Changes to a minibinder against a Planctomycetaceae DUF1569 protein

A tryptophan at the head of a greasy helical stretch was the landmark of this site on the target, a DUF1569 domain-containing protein from Planctomycetaceae. The binder was a helical miniprotein of 67 residues. However plausible they look, the structures and binding effects described here were all computed, and none was measured.

Target sequence: MSAQTAARRSLSYASLQEIVDDATRLTASDAPTTGGWSKGQIFEHLARLMDRSLDGFDFKIAWPIRMIGIYYFKHRIFKHGMSPGFQLKGATKEALAPNPLEDQSGLEHLKKSIQRLETESQRYPSPVFGELTRDEWDLLHRRHAELHMSFIAEPETP

Starting binder: GFDLSGVSLEEIQDFVDAFEAHRQKVIDSLFDFFYSNGFIKRSEYEGFKQFVLRFVEYMKQYLKDNQ

Predicted structure:
């Protein structure tokens, strides 16, 4: 892996398909990452949350965290996006932290999850934010992808 | 206000008791969850702390009103 340092990308996805397009391009060009996860792990992490929004969560978040999520953070994240400095802990880590895997495998999982988000209408409540509409979930997935995909640098120009 | 109707009075009392016994540790633990999941920057700690303090005061009043 190249030890290249690059500025974090600034991202704003207008659709779930834009996430797939970006991920496909970056994988094909062997773009490097700047964090502790490979591209495949980033894609797998995104896909796992998408799958949980479709199938339900197998863990609970403590009620004080949920109340803070609902009353302090939900509007802030939807309006302004998520912040860097991220490291999963606890039950969230156990459920959503990606295993090591090939970039193409993570990409394939992400594509499948986004296809499901586009074709299935039902969503389960967020452990942190409670009930979300389909549009709110899809926006949250875009905000979440904007954060994590920002740790994949642009490949070297030409 | 906060909708606490889905949380038992015992659970609310337990949290308030833990908070009063270990105020800074509880605030820091809550902050660490949200910081690690990308919800908040370190520079926003003081605003977060003030929200948590307001939330705990609401819980104390809720307990009084429902006893």
């Amino acid at each position: 892996m190249s030890a290249q340092t690059a500025a974090r990308r600034s991202l704003s996805y207008a659709s779930l398909q834009e996430i797939v397009d970006d991920a496909t391009r970056l994988t094909a060009s062997d773009a490097p990452t700047t964090g502790g996860w490979s591209k495949g792990q980033i894609f797998e992490h995104l896909a796992r949350l998408m799958d949980r929004s479709l199938d339900g969560f197998d863990f609970k978040i403590a009620w004080p965290i949920r109340m803070i999520g609902i009353y302090y953070f939900k509007h802030r994240i939807f309006k302004h996006g998520m912040s860097p400095g991220f490291q999963l802990k606890g039950a969230t880590k156990e459920a959503l932290a990606p295993n090591p895997l090939e970039d193409q495998s993570g990409l394939e999982h992400l594509k499948k999850s986004i296809q499901r988000l586009e074709t299935e209408s039902q969503r389960y409540p967020s452990p942190v934010f409670g009930e979300l509409t389909r549009d709110e979930w899809d926006l949250l997935h875009r905000r979440h992808a904007e954060l994590h995909m920002s740790f994949i640098a642009e490949p070297e120009t030409p | 206000g906060f909708d606490l109707s889905g949380v038992s009075l015992e659970e609310i009392q337990d949290f308030v008791d833990a908070f009063e016994a270990h105020r800074q540790k509880v605030i820091d633990s809550l902050f660490d969850f949200f910081y690690s999941n990308g919800f908040i920057k370190r520079s926003e700690y003081e605003g977060f702390k003030q929200f948590v303090l307001r939330f705990v005061e609401y819980m104390k009043q809720y307990l009084k009103d429902n006893q």

In the starting model that tryptophan, target W63, was surrounded by binder V7, I12, F15 and M59. Further along, binder F34 lay across target I65, I68, G69 and F73, while binder F39 reached from a loop to target F73, I77, V128 and F129. The binder's third helix laid F48, F51 and F55 along the same stretch, and its E44 formed a salt bridge with target R76. Each round was compared with the best design so far, the reference.

When F34M and S36T were introduced in the first round, the predicted complex was weaker. Threonine touched target K89 as serine had, but methionine lost target G69. A flexible chain may have covered that spot less well than a flat ring, though the two changes were not separated.

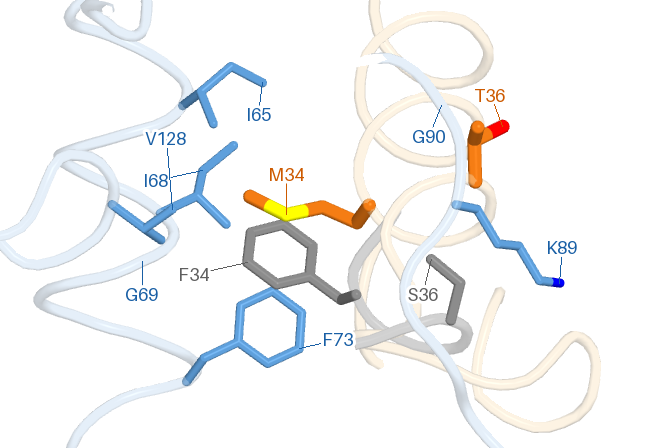
F34M and S36T, with old side chains in gray, new ones in orange and target residues, including I65, I68, G69, F73 and K89, in blue. Throughout, dashed lines are the polar contacts of just the one model drawn; a bond that most other predictions lack is treated as absent in the text.

Y35R left the binder's modelled hold on the target tighter. The tyrosine, on the second helix, had only grazed target G85 and F86, whereas arginine donated a hydrogen bond to the G85 backbone. It came close to the like charge of target K89, but binder D32 gained a salt bridge to that lysine, perhaps offsetting the repulsion. This design became the reference.

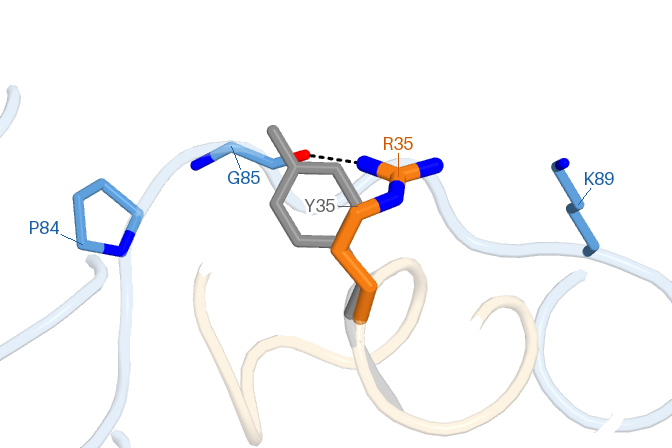
Y35R beside target P84, G85 and K89.

Once F34V and F39I were introduced, the design became a far weaker predicted binder. Valine reached only target F73, and isoleucine left the hydrophobic pocket of binder F39 to brush target S83. Binder F33 also lost target I61 and V128. The shorter, branched side chains apparently could not span what the rings had.

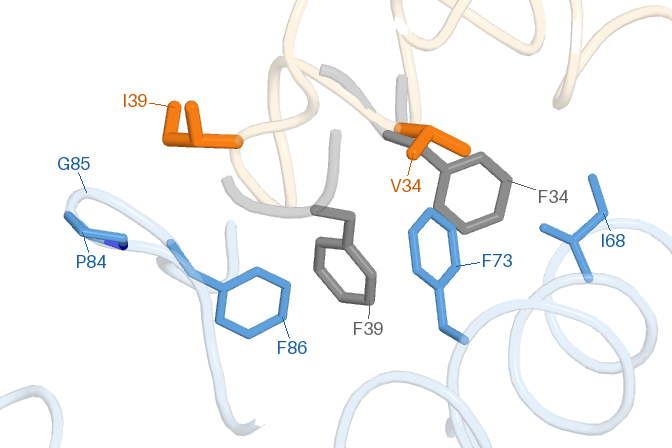
F39I and F34V near target I68, F73 and F86, with the old binder laid onto the new pose.

With I12L, L30V, F34I and F39E present, computed binding appeared greatly diminished. The binder could not be placed reliably, so there were no new contacts to read. Putting a carboxylate into a hydrophobic pocket while trimming two side chains that had covered target I68 was a plausible cause.

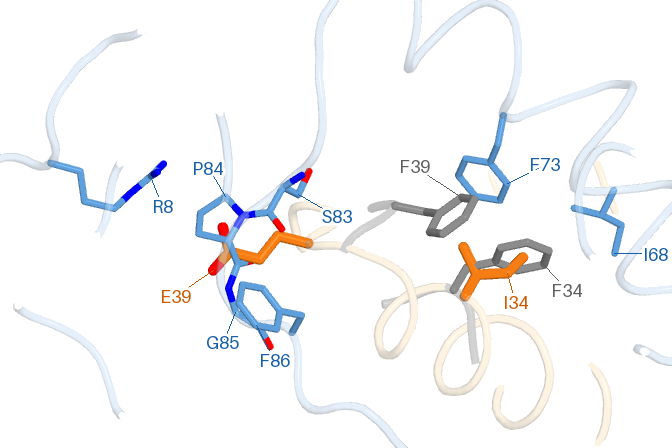
F39E and F34I near target I68, F73, S83 and F86, with the variant laid onto the earlier design's pose.

When E11D, F34H, F39Y and F51Q went in together, the modelled complex was far weaker and its arrangement uncertain. Binder E11 had hardly met target W63, so suspicion fell on the three phenylalanines, each made more polar where it had faced nonpolar surface.

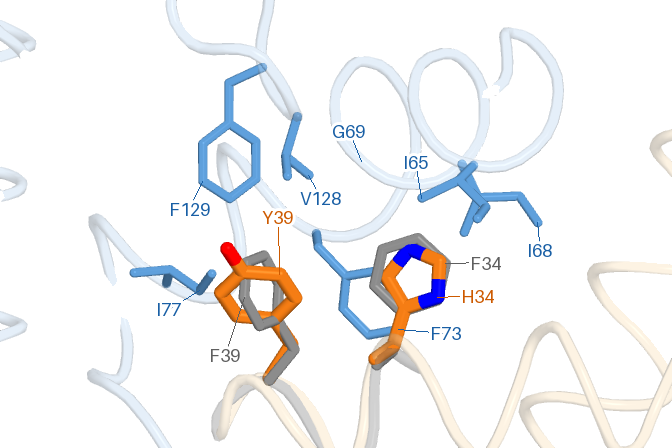
F39Y and F34H with target I65, I68, F73, I77 and F129.

V7F and F39E left the predicted hold much looser, with no dependable binding position. Burying a charge among target F73, I77, M82, V128 and F129 would be costly, although the added bulk beside target W63 could also have contributed.

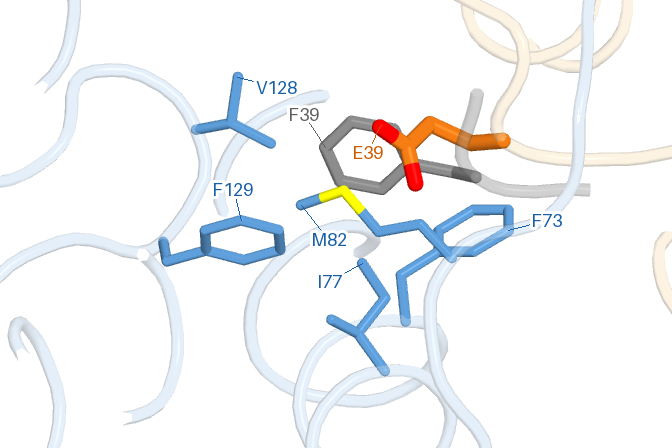
F39E with target F73, I77, M82, V128 and F129.

Given I12R, F34V, F48L and F55Y, the design was expected to bind far more weakly. The original residues had covered the target from W63 to F73, and binder F48 had made a backbone hydrogen bond with target Y72. No trustworthy pose emerged to distinguish the cost of added polarity from that of lost rings.

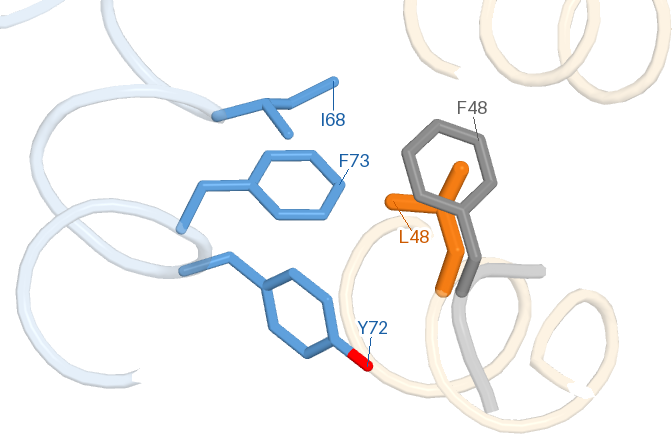
F48L with target I68, Y72 and F73.

In the presence of F15W and F51M, predicted binding appeared enhanced. Tryptophan kept the first helix against target W63 and P64. Methionine held target I68 and Y72 but released Y71. Nearby, binder F48 lost target Y72, while binder F2 gained target M67 and binder F55 gained target P64, suggesting that the third helix had resettled. Both changes were carried forward.

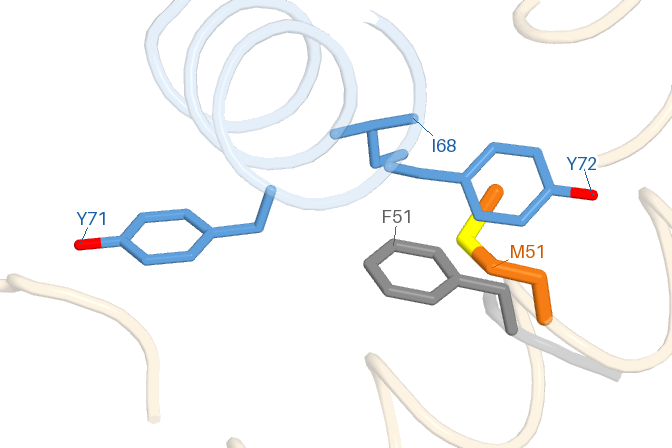
F51M beside target I68, Y71 and Y72.

When F34I was introduced alone, the computed complex was far weaker. Isoleucine kept target F73 but lost I65, I68 and G69, and binder L30, D32 and F33 each lost a contact too. Hydrophobicity was evidently not enough. Glycine leaves a hollow on a helix, and the ring probably filled the one at target G69.

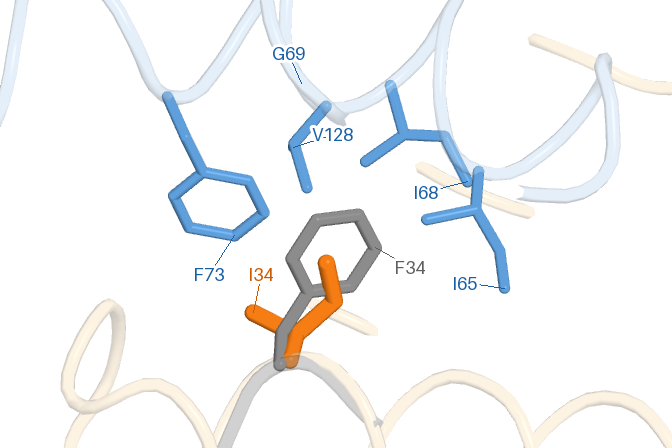
F34I among target I65, I68, G69, F73 and V128.

D14N, R35L, M51F and F55L left the modelled grip far looser than that of the reference. Binder position 14 had no stable contact either way, and the restored F51 regained target Y71. However, L35 could not hydrogen-bond to target G85, and L55 kept target M67 while losing P64 and I68. A backbone hydrogen bond between binder G38 and target S83 also went, so the blame could not be pinned on one change.

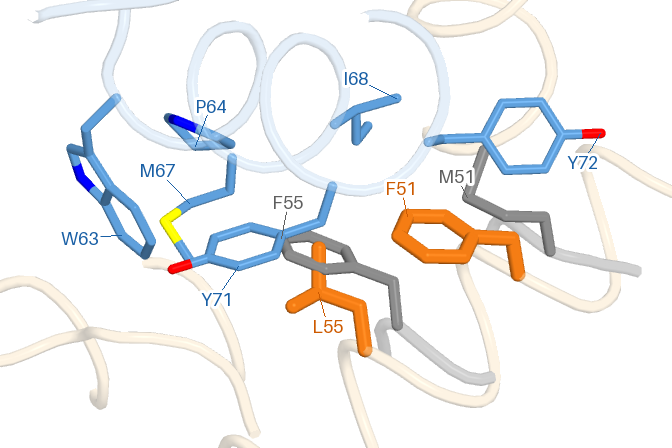
M51F and F55L with target P64, M67, I68, Y71 and Y72.

Once L30R was made, the design became a much weaker binder in the prediction. Leucine had rested on target I68; arginine lay against I65 instead, and binder S36 lost target K89. This part of the second helix faced hydrocarbon, which presumably offered a charge nothing in return for shedding its water.

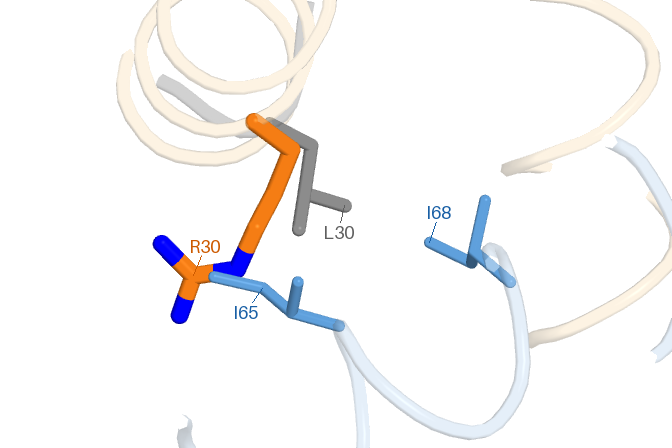
L30R beside target I65 and I68.

With the reversion W15F, computed binding appeared essentially unaffected. Either ring covered target W63 and P64, and a few contacts shifted elsewhere. The reference kept W15, but the result pointed to F51M as the useful half of the earlier pair.

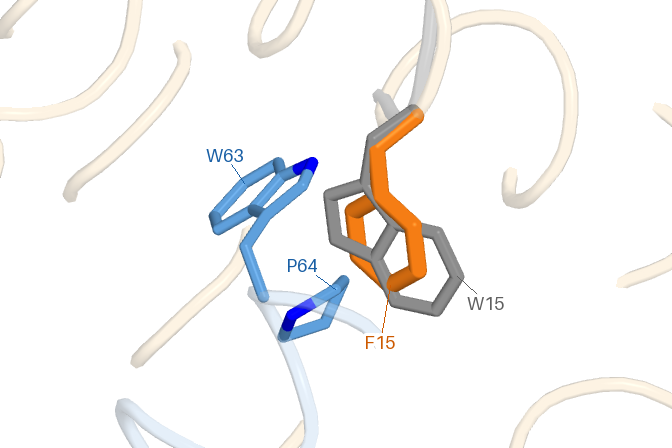
W15F against target W63 and P64.

When N37S, F39M, I40Q and M51W were introduced, the predicted complex was weaker. Serine lost the asparagine's hydrogen bond to target T92, and glutamine put a polar group by target F73. Methionine still occupied the pocket and tryptophan added target Y71, but the salt bridge from binder D32 disappeared. Any of the four changes might have contributed.

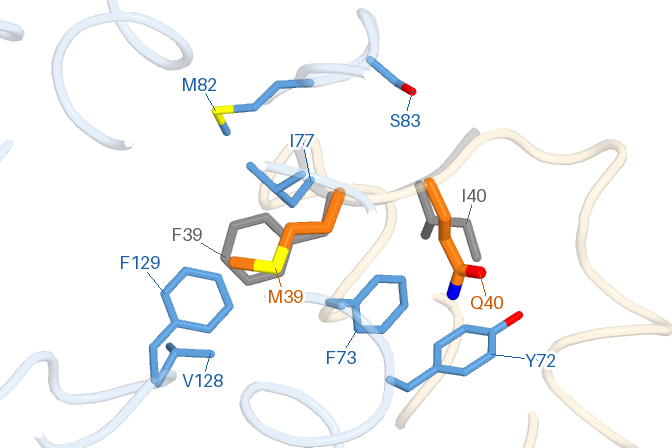
F39M and I40Q with target F73, I77, M82, V128 and F129.

L4F, W15F, L30F and N37L left the computed hold tighter. Binder F4 and F15 kept their predecessors' partners, while F30 extended from target I68 onto P64 and I65. Binder L37 replaced the hydrogen bond to target T92 with a packing contact. The D32 salt bridge went, as did the hydrogen bond from binder R35 and its closeness to target K89. Broader nonpolar coverage may have outweighed the polar losses, and all four changes entered the reference together.

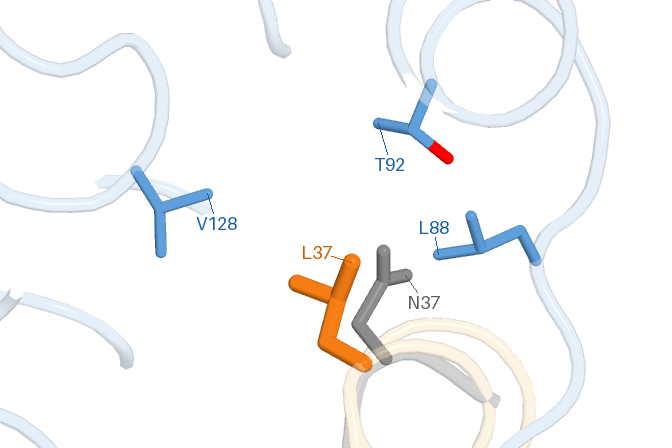
N37L near target L88, T92 and V128.

Once F4V, I12V, F34L and F55Y were in, the design was predicted to bind far more weakly. Binder V12 and Y55 retained their positions' contacts, but V4 lost target M67 and scarcely reached W63. Binder L34 missed target I68 and G69, echoing the earlier replacements of that ring.

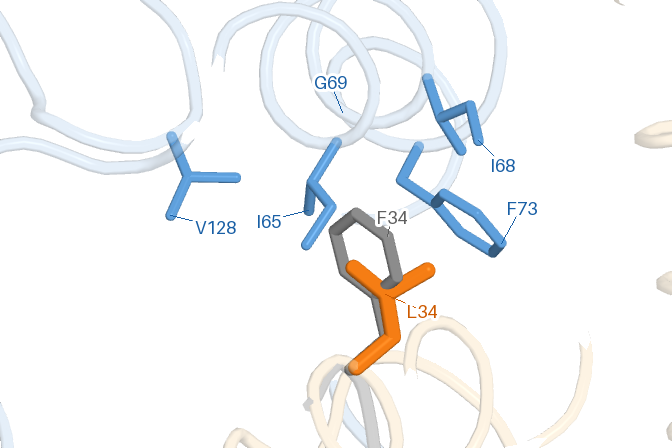
F34L among target I65, I68, G69 and F73.

In the presence of F2W, F4Y, F15L and F39I, modelled binding appeared diminished. Binder W2 and L15 kept the same partners, but Y4 no longer stayed on target W63 and M67, and I39 lost target M82. Those losses seemed the likeliest causes, despite new contacts from binder R35 to target P84 and G85.

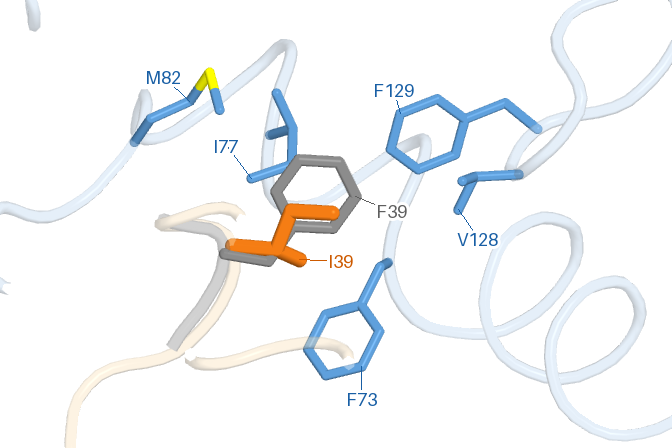
F39I with target F73, I77, M82 and F129.

When D3I and S36Y were introduced, the computed complex was weaker. Isoleucine touched target Y71 without the earlier backbone hydrogen bond. Tyrosine kept the backbone bond to target Q87 and added packing there, but binder F4 lost target M67 and binder L37 lost target T92. The extra bulk may have unsettled these neighbors.

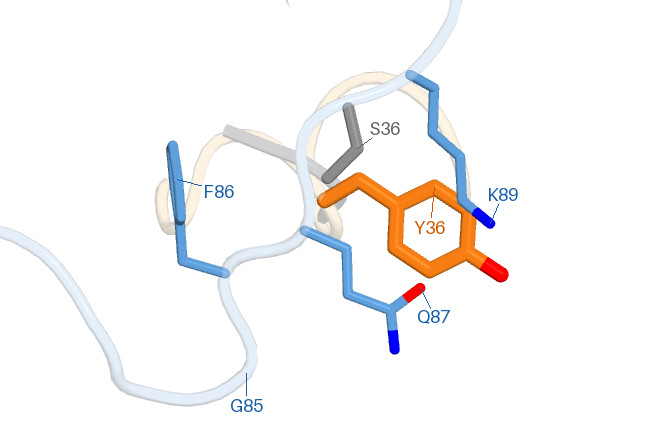
S36Y beside target G85, F86, Q87 and K89.

F15Y, F34V, F48W and F55M left the predicted hold far looser. All four phenylalanines had lain along the target's helical stretch, and the variant found no reliable position. Losing binder F34 again was a likely contributor, though there were no contacts to confirm it.

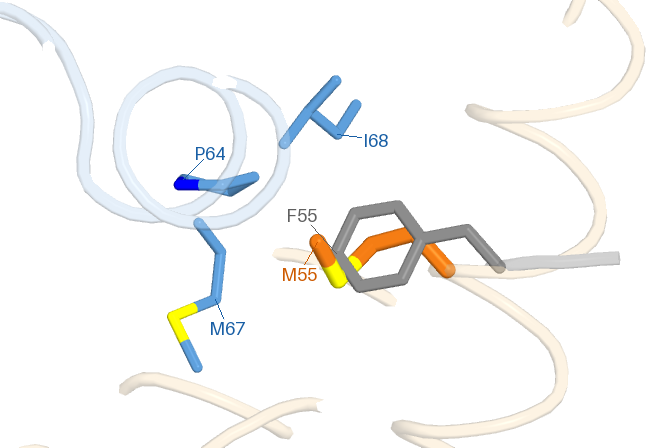
F55M with target P64, M67 and I68.

The best design overall came from the fourteenth round. It carried L4F, L30F, Y35R, N37L and F51M, was predicted to bind far better than the start, and had a confidently modelled interface.

Final binder: GFDFSGVSLEEIQDFVDAFEAHRQKVIDSFFDFFRSLGFIKRSEYEGFKQMVLRFVEYMKQYLKDNQ

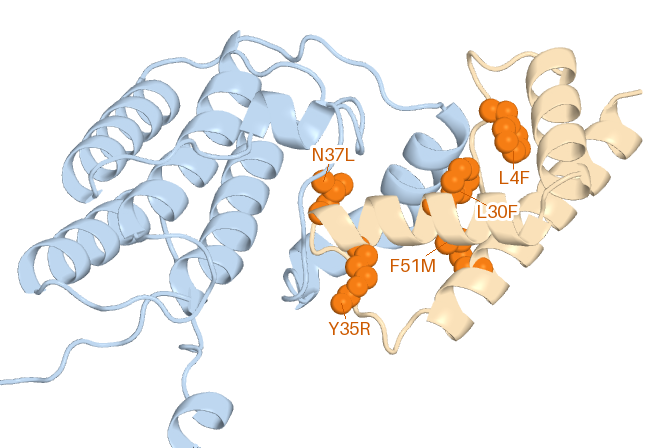
The whole final complex, with the target in pale blue, the binder in pale orange and the side chains that differ from the start as orange spheres.

Against this target, the predictions favored continuous hydrophobic cover from W63 to I77. The clearest requirement was phenylalanine at binder position 34, over target G69: every design that replaced it fared worse. Phenylalanine also seemed best at binder position 39, against target F73, I77, M82 and F129, although it was never changed alone. Nonpolar binder residues at 4, 7, 12, 15 and 59 enclosed target W63, with phenylalanine and tryptophan serving about equally at 15. The best model had phenylalanines at binder 30 and 55 over target P64 and I68, and a flexible methionine at 51.

Polar contacts belonged around that core, where binder E44 paired with target R76 and backbone hydrogen bonds reached target Y71, S83 and Q87. Arginine was favored over tyrosine at binder 35, though its hydrogen bond did not persist. The predictions argued most directly against arginine at binder 30 and an aliphatic substitute at 34 and, less certainly, against smaller or more polar side chains at 4, 39 and 55.